The surface this nanobody covered was mostly one helical face near the N-terminus of a bacterial PD(D/E)XK endonuclease domain-containing protein, together with neighbouring strands and loops. All structures and binding effects here were computed, and none was measured in the lab.

Target sequence: MYHHTKNKGDVGVGFVIADLMSKGIHVCLPISEHLPFDLIAVYPEGRLSRLSVKYRSVTKGRIEVGFKSTYSTSKGISVVPIDKYMVDAIAIYCPDTKEVYYVDHHKFNTSVILRIDPPMNNQTKGVNFARNFRDPFDL

Starting nanobody: QVQLQESGGGLVQAGGSLRLSCAASGSTSSIIQMGWYRQAPGKQRELVAVIVDGLINYADSVKGRFTISRDNAKNTVYLQMDSLRPEDTAVYYCNALTLSGDRGMYWGQGTQVTVSS

A model of the two together, with the target as the first chain:
């Protein structure tokens, strides 16, 4: 029997859930598929964080994260900005590093680049190193 | 709905091995993730290992000693536990995640692992 393959978004959600729980953060899953976030992180102190989950590979030594959502509609693909009022942060699963990264998108404009490799000219000023975005408690 | 049943726990000497099994039944085609958690007396439940669509992650405390695997034909996940230490003593819980159909996290009843020195 031919099954639909599990999409990258669902795989990303699975790994984000596992990463949060491994760090003592609990997870609530919405029943509704129409919300602009994929899950709610429940921190030990009781804080809630609504997370949109992305699945992103490394390209040219970096992870490029656009702050937008893509929908399939009867008229084709629709792309909209992530709702800054309904989404508290973005969680990114990278299959190449096998790590989850957590970004407060309110601190950036429309995107962020998380660098894996050092810049060729050794400049570090203004660079967002992916390794610095691993801790969900920094959100 | 998904039901999970763990087996394979028991008493073992330090340095020994155990293999845990978790059989899934019910709506198993919707399971995207299976894993193992453990809870020692007086401690919170913690992740041991997880498998999501063939990709695997381990807690640092068990890397190199434990191996998770999944047999999709039998809807069963295994945890091979080698080089066991007394601090591995805990109730081990199987866990499954579904993201389509009835979304949820499902837990088994747990199986006791006791490692004596």
């Amino acid at each position: 029997m031919y099954h639909h393959t599990k999409n990258k978004g669902d795989v990303g959600v699975g790994f984000v859930i596992a990463d949060l729980m491994s760090k003592g953060i609990h997870v609530c899953l919405p029943i509704s598929e129409h919300l602009p976030f994929d899950l709610i992180a429940v921190y030990p102190e009781g804080r809630l964080s609504r997370l949109s989950v992305k699945y992103r590979s490394v390209t040219k030594g970096r992870i490029e994260v656009g702050f937008k959502s893509t929908y399939s509609t009867s008229k084709g693909i629709s792309v909209v900005p992530i709702d800054k009022y309904m989404v508290d942060a973005i969680a990114i699963y990278c299959p190449d590093t096998k790590e989850v990264y957590y970004v407060d998108h309110h601190k950036f404009n429309t995107s962020v680049i998380l660098r894996i490799d050092p810049p060729m000219n050794n400049q570090t000023k203004g660079v967002n190193f992916a390794r610095n975005f691993r801790d969900p408690f920094d959100l | 709905q998904v039901q999970l049943q763990e087996s394979g726990g028991g008493l073992v000497q330090a340095g020994g091995s155990l293999r845990l099994s978790c059989a899934a039944s019910g709506s198993t085609s919707s399971i995207i993730q299976m894993g193992w958690y453990r809870q020692a007396p007086g401690k919170q439940r913690e992740l041991v290992a997880v498998i999501v669509d063939g990709l695997i992650n381990y807690a640092d405390s068990v890397k190199g000693r434990f191996t998770i695997s999944r047999d999709n034909a039998k809807n069963t996940v295994y945890l091979q536990m080698d080089s066991l230490r007394p601090e591995d003593t805990a109730v081990y819980y199987c866990n499954a995640l579904t993201l389509s159909g009835d979304r949820g996290m499902y837990w088994g009843q747990g199986t006791q692992v006791t490692v004596s020195s």

Numbering runs sequentially along each chain, with no antibody scheme. Every change was made in the binder, and each round was compared with the parent, the best design up to that point.

Round 1 tried L97F in CDR3, where the leucine lay against target I17. The change was predicted to diminish binding. No reliable binding pose emerged, perhaps because a rigid aromatic ring needed more room than this site offered.

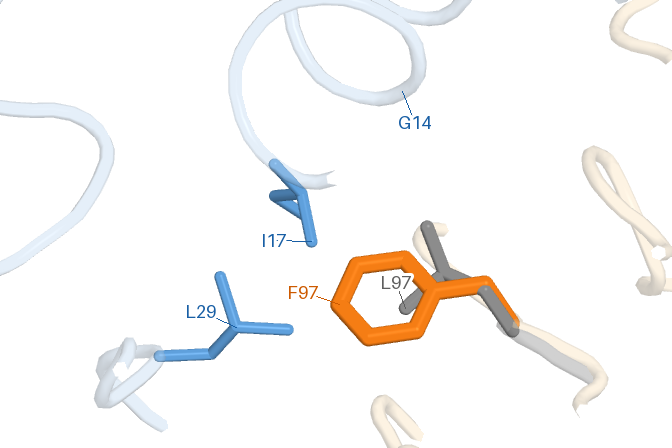
L97F near target G14, I17 and L29, with the old side chain gray, the new one orange and target residues blue. These views use one predicted model apiece and draw its polar contacts as dashes; the text follows the consensus of the predictions, so the two can differ.

Round 2 made M105I, replacing a CDR3 methionine that touched target M21. Predicted affinity increased, and this became the parent. The isoleucine rested on target V27 and L29 instead, so a stiffer, branched side chain seemed to suit that hydrophobic patch.

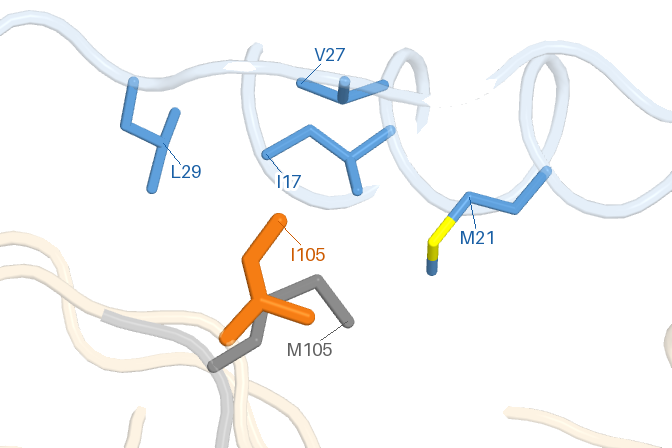
M105I with target I17, M21, V27 and L29.

In round 3, T98A shortened a CDR3 threonine that only grazed target L29. The variant ranked about level with the parent and was not kept. Alanine made the same marginal contact, suggesting that the threonine had contributed little.

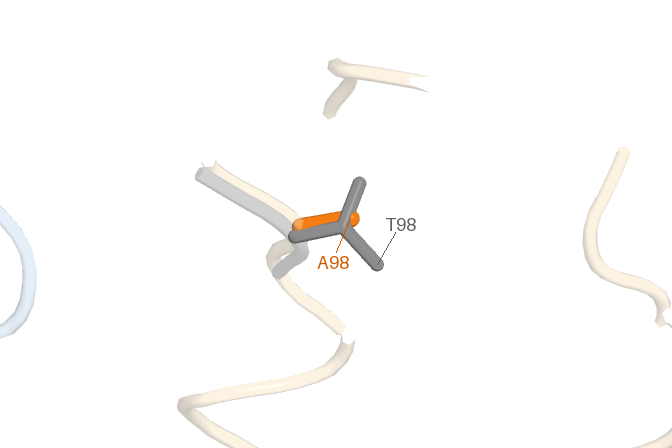
T98A, with no target residue close enough to draw.

Round 4 combined G54D/L97D. The CDR2 glycine had no consistent target contact, while L97 met target I17. The pair was predicted to weaken binding greatly, and no dependable pose was found. Burying a carboxylate against isoleucine would be costly, although losing glycine's backbone freedom could also have mattered.

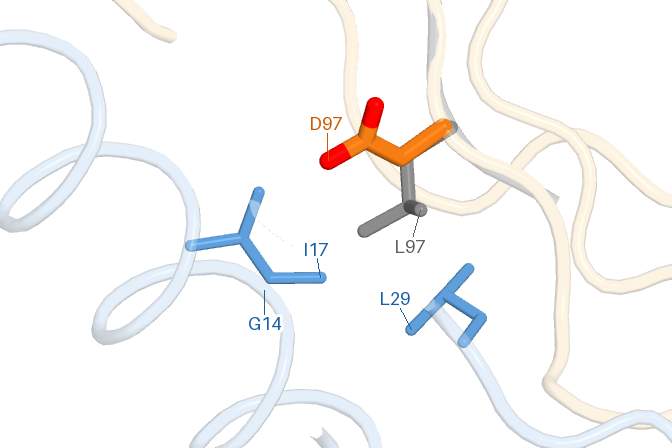
L97D, laid onto the parent's pose, beside target G14, I17 and L29.

Round 5 paired D53I/G104T. D53 in CDR2 sat against target V11, and G104 in CDR3 brushed target L29. This design ranked far lower. Its placement on the target was uncertain, so the contacts could not show which change was responsible.

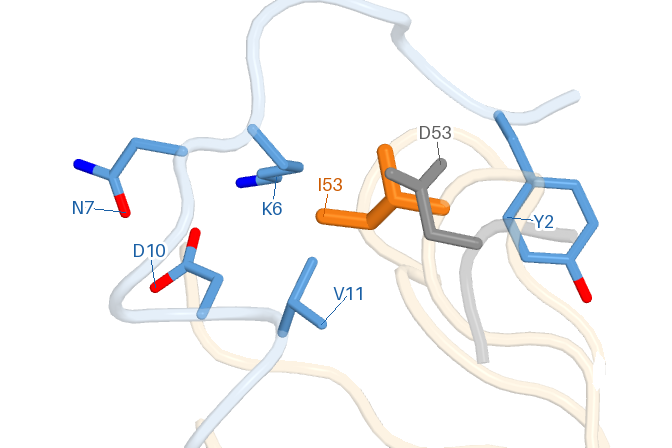
D53I with target K6, N7, D10 and V11.

Round 6 tested R103K, at a CDR3 arginine that hydrogen-bonded to the backbone of target P30. Predicted affinity was essentially unchanged, and the parent stayed. Lysine kept that bond and also leaned on target L29, so either long, basic side chain appeared adequate.

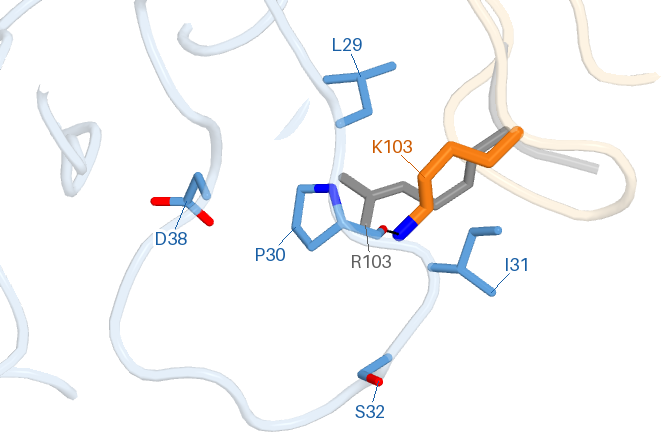
R103K near target L29, P30 and I31.

Round 7 brought I32N/D53Q. I32 in CDR1 lay on target D10 and V11, and D53 also touched that valine. Together the changes were predicted to boost binding, and both were carried forward. N32 hydrogen-bonded to the backbone of target D10, while Q53 stayed on target V11. Binder Q33 gained a hydrogen bond to the target G14 backbone, though binder V52 lost contact with that glycine and binder N57 with target F15. Neutral amides plausibly suited the accessible backbone, and removing a negative charge near target D10 may have helped, but neither change could be credited alone.

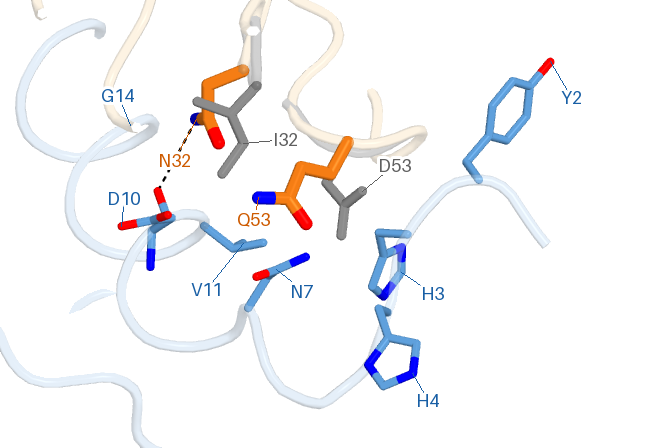
I32N and D53Q around target N7, D10, V11 and G14.

Round 8 introduced V52I/L99I. V52 in CDR2 touched target V11 and F15, and L99 in CDR3 touched target D10 and V13. Predicted affinity decreased. Both isoleucines kept those partners, and I52 added target G14. Binder N57 also regained target F15, and binder S100 hydrogen-bonded to target D10. These added contacts did not explain the decline.

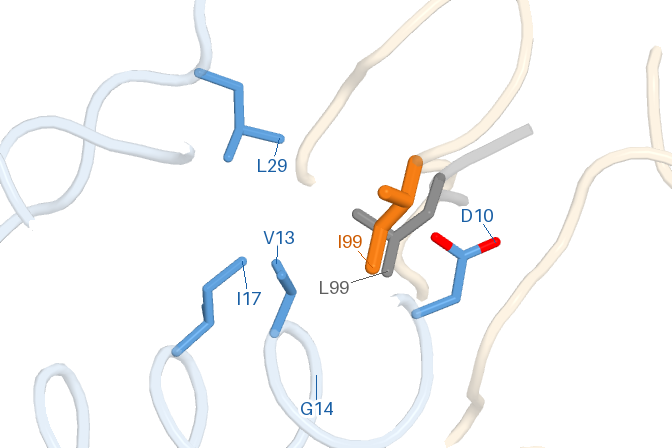
L99I with target D10, V13 and L29.

Round 9 used L55R/R103K. L55 in CDR2 rested on target F15, while R103 now touched target L29 as well as bonding to the target P30 backbone. The combination ranked lower. R55 still met target F15, joined by binder N57, and K103 kept the bond but not the contact with target L29. Since R103K had made little difference alone, the likelier problem was a charged group on a hydrophobic surface.

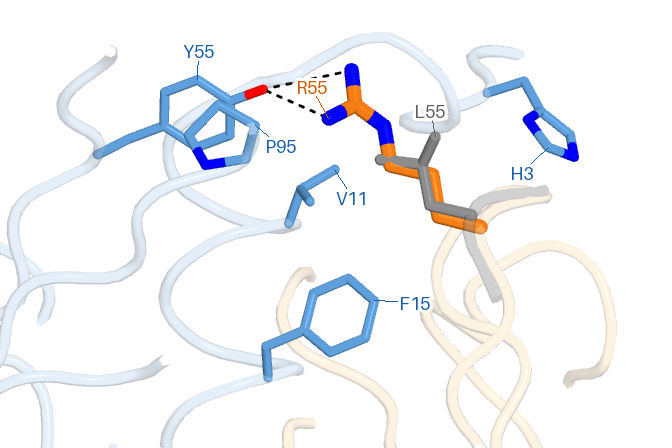
L55R beside target V11 and F15.

Round 10 changed one residue with Q33R. This CDR1 glutamine lay over target G14 and hydrogen-bonded to its backbone. The model predicted a sharp drop in affinity and gave no trustworthy pose. A glycine lets a partner approach a helix closely, and arginine was probably too long, or too hard to bury, at that distance.

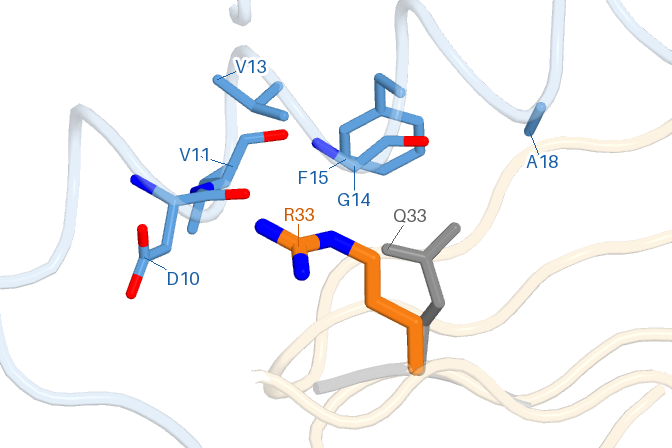
Q33R, laid onto the parent's pose, near target D10, G14 and A18.

Round 11 tried L55I/R103K, again replacing the leucine on target F15 and the arginine at target L29 and P30. This pair was predicted to strengthen binding and formed the new parent. I55 reached target K6 and V11 as well as F15, while K103 preserved the arginine's contacts. The design differed from round 9 only at position 55, so isoleucine was favored over arginine there, probably because it covered more of the nonpolar surface.

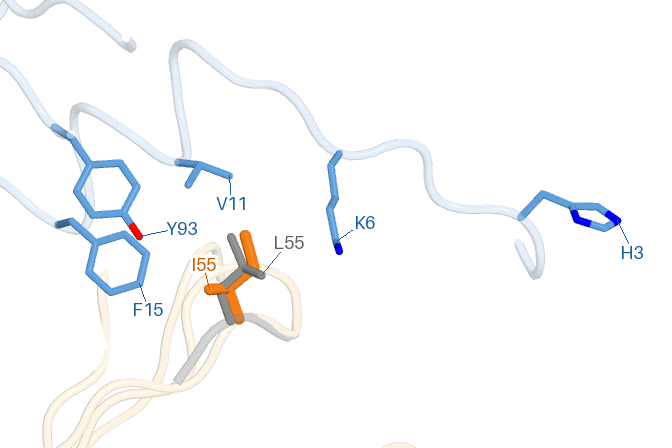
L55I with target K6, V11 and F15.

Round 12 made V52I/I56M in CDR2. V52 sat on target V11 and F15, and I56 formed a backbone hydrogen bond with target K98. Predicted affinity decreased steeply. I52 again added target G14, but M56 had no lasting contact. Binder I55 lost target K6, and binder Q53 lost a hydrogen bond to the target N7 backbone that was present in this parent. The loop may have shifted, though either change could have caused that.

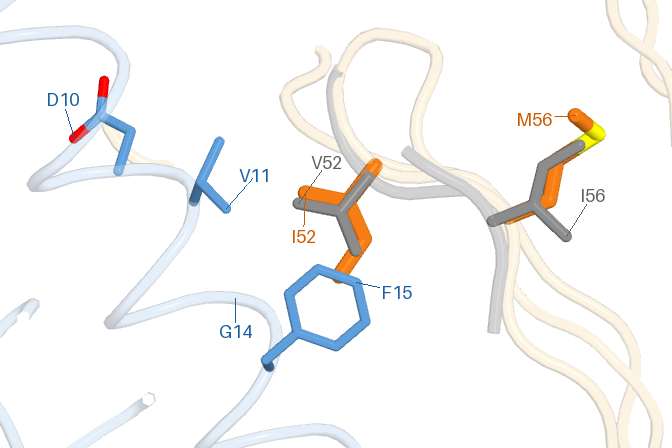
V52I and I56M, with target D10, V11, G14 and F15.

Round 13 combined Q53K/K103P. Q53 bonded to the target N7 backbone and touched target V11, while K103 engaged target L29 and P30. The variant ranked much lower, with no convincing pose. Proline has no side-chain hydrogen-bond donor and constrains a loop, and lysine would add charge near target K6, so both were plausible causes.

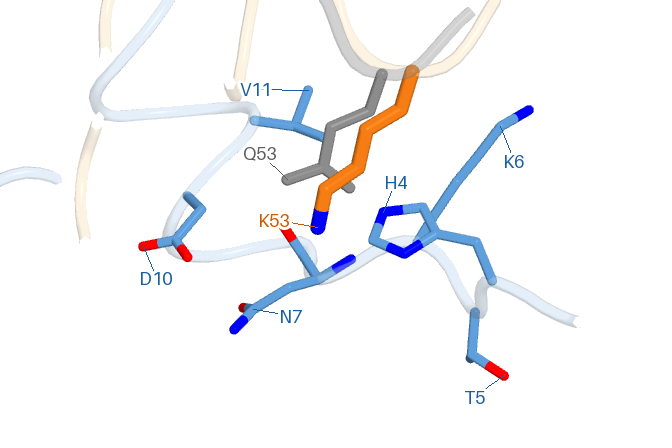
Q53K, laid onto the parent's pose, near target K6, N7, D10 and V11.

Round 14 tested L97V at the leucine facing target I17. It was predicted to boost binding and was adopted. Valine kept that contact, and binder I105 picked up target L29, which it had not touched in this parent. Binder I56 and N57, meanwhile, lost their hydrogen bonds to target K98. Given the result with phenylalanine, a smaller hydrophobe may have let CDR3 settle more snugly.

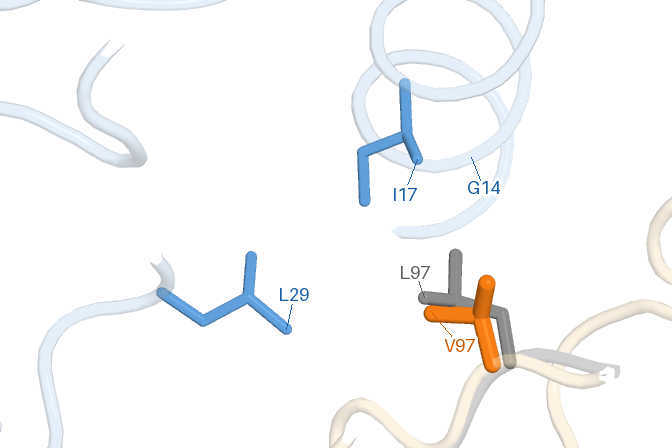
L97V with target G14, I17 and L29.

In round 15, I55G removed the side chain lying on target V11 and F15. The change was predicted to weaken binding. Glycine hardly reached target F15, and binder Q53 lost its bond to target N7. Binder V50 and N57 gained contacts with target A18 and F15, respectively, but apparently these could not replace the isoleucine's packing.

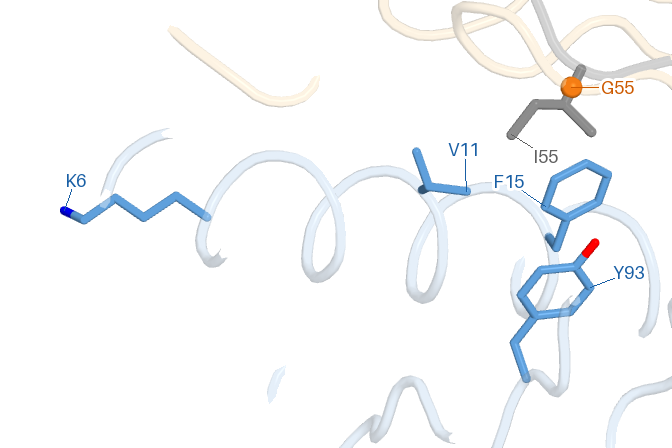
I55G near target K6, V11 and F15.

Round 16 made N32A, at the asparagine bonded to the target D10 backbone. Predicted affinity fell a long way. Alanine made no stable contact, and the bond from binder Q53 to target N7 disappeared too. This suggested that the asparagine also helped to position the neighbouring loop.

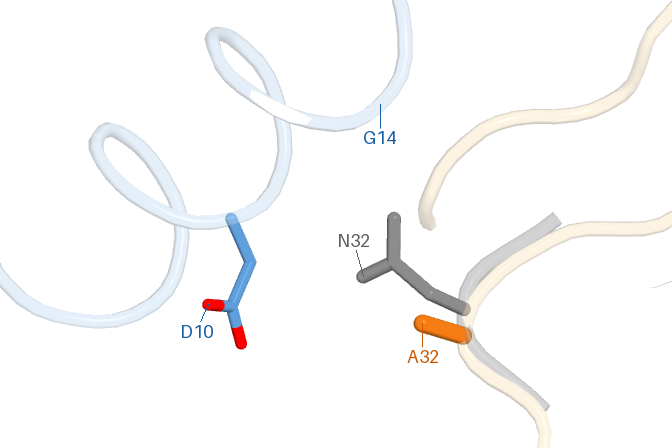
N32A beside target D10 and G14.

Round 17 paired Q33H/Q53R, replacing the glutamines bonded to the backbones of target G14 and N7. The pair was predicted to diminish binding severely. H33 still touched target G14 but lost the hydrogen bond. R53 bonded to target N7, lay on target D10 and V11, and formed a salt bridge with that aspartate. The lost bond at position 33 may have outweighed the salt bridge, though the two changes were not tested separately.

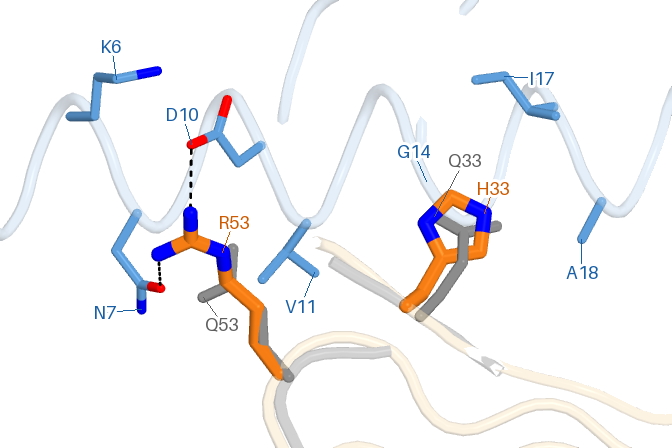
Q33H and Q53R with target N7, D10, V11 and G14.

The best design was the one from round 14, carrying I32N/D53Q/L55I/L97V/R103K/M105I. It ranked far higher than the starting nanobody, and its interface was predicted with confidence.

Final sequence: QVQLQESGGGLVQAGGSLRLSCAASGSTSSINQMGWYRQAPGKQRELVAVIVQGIINYADSVKGRFTISRDNAKNTVYLQMDSLRPEDTAVYYCNAVTLSGDKGIYWGQGTQVTVSS

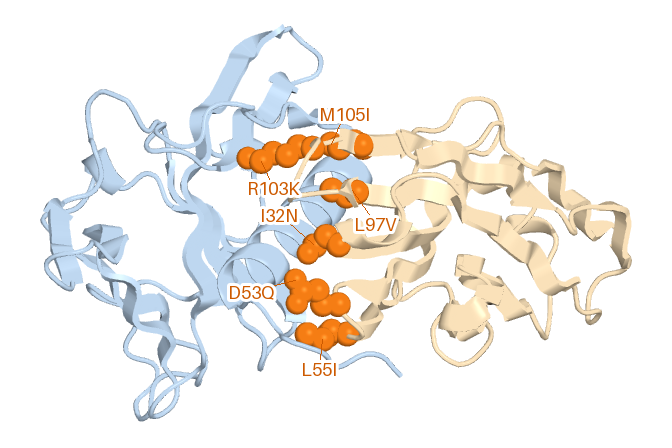
The final complex, with the target pale blue, the binder pale orange and side chains that differ from the start as orange spheres.

Overall, the predictions favored neutral amides facing the target's backbone: binder N32 at target D10, Q33 at target G14 and Q53 at target N7. Single changes gave the clearest support for the first two.

Around those bonds, they favored compact, branched hydrophobes: binder I55 on target V11 and F15, V97 on target I17, and I105 on target M21, V27 and L29. Binder V52 and L99 were best left alone, although their replacements were only tried in pairs. Lysine or arginine served at binder position 103 to reach the target P30 backbone. Framework residues Y37 and W107 on target M21, and L47 on target S22, completed the interface but were never varied.

The predictions argued against arginine at binder position 33, phenylalanine at 97, and stripping the side chain at 32 or 55. Less certainly, since these came in pairs, they also disfavored charge at 55 or 97, a basic residue at 53, methionine at 56 and proline at 103.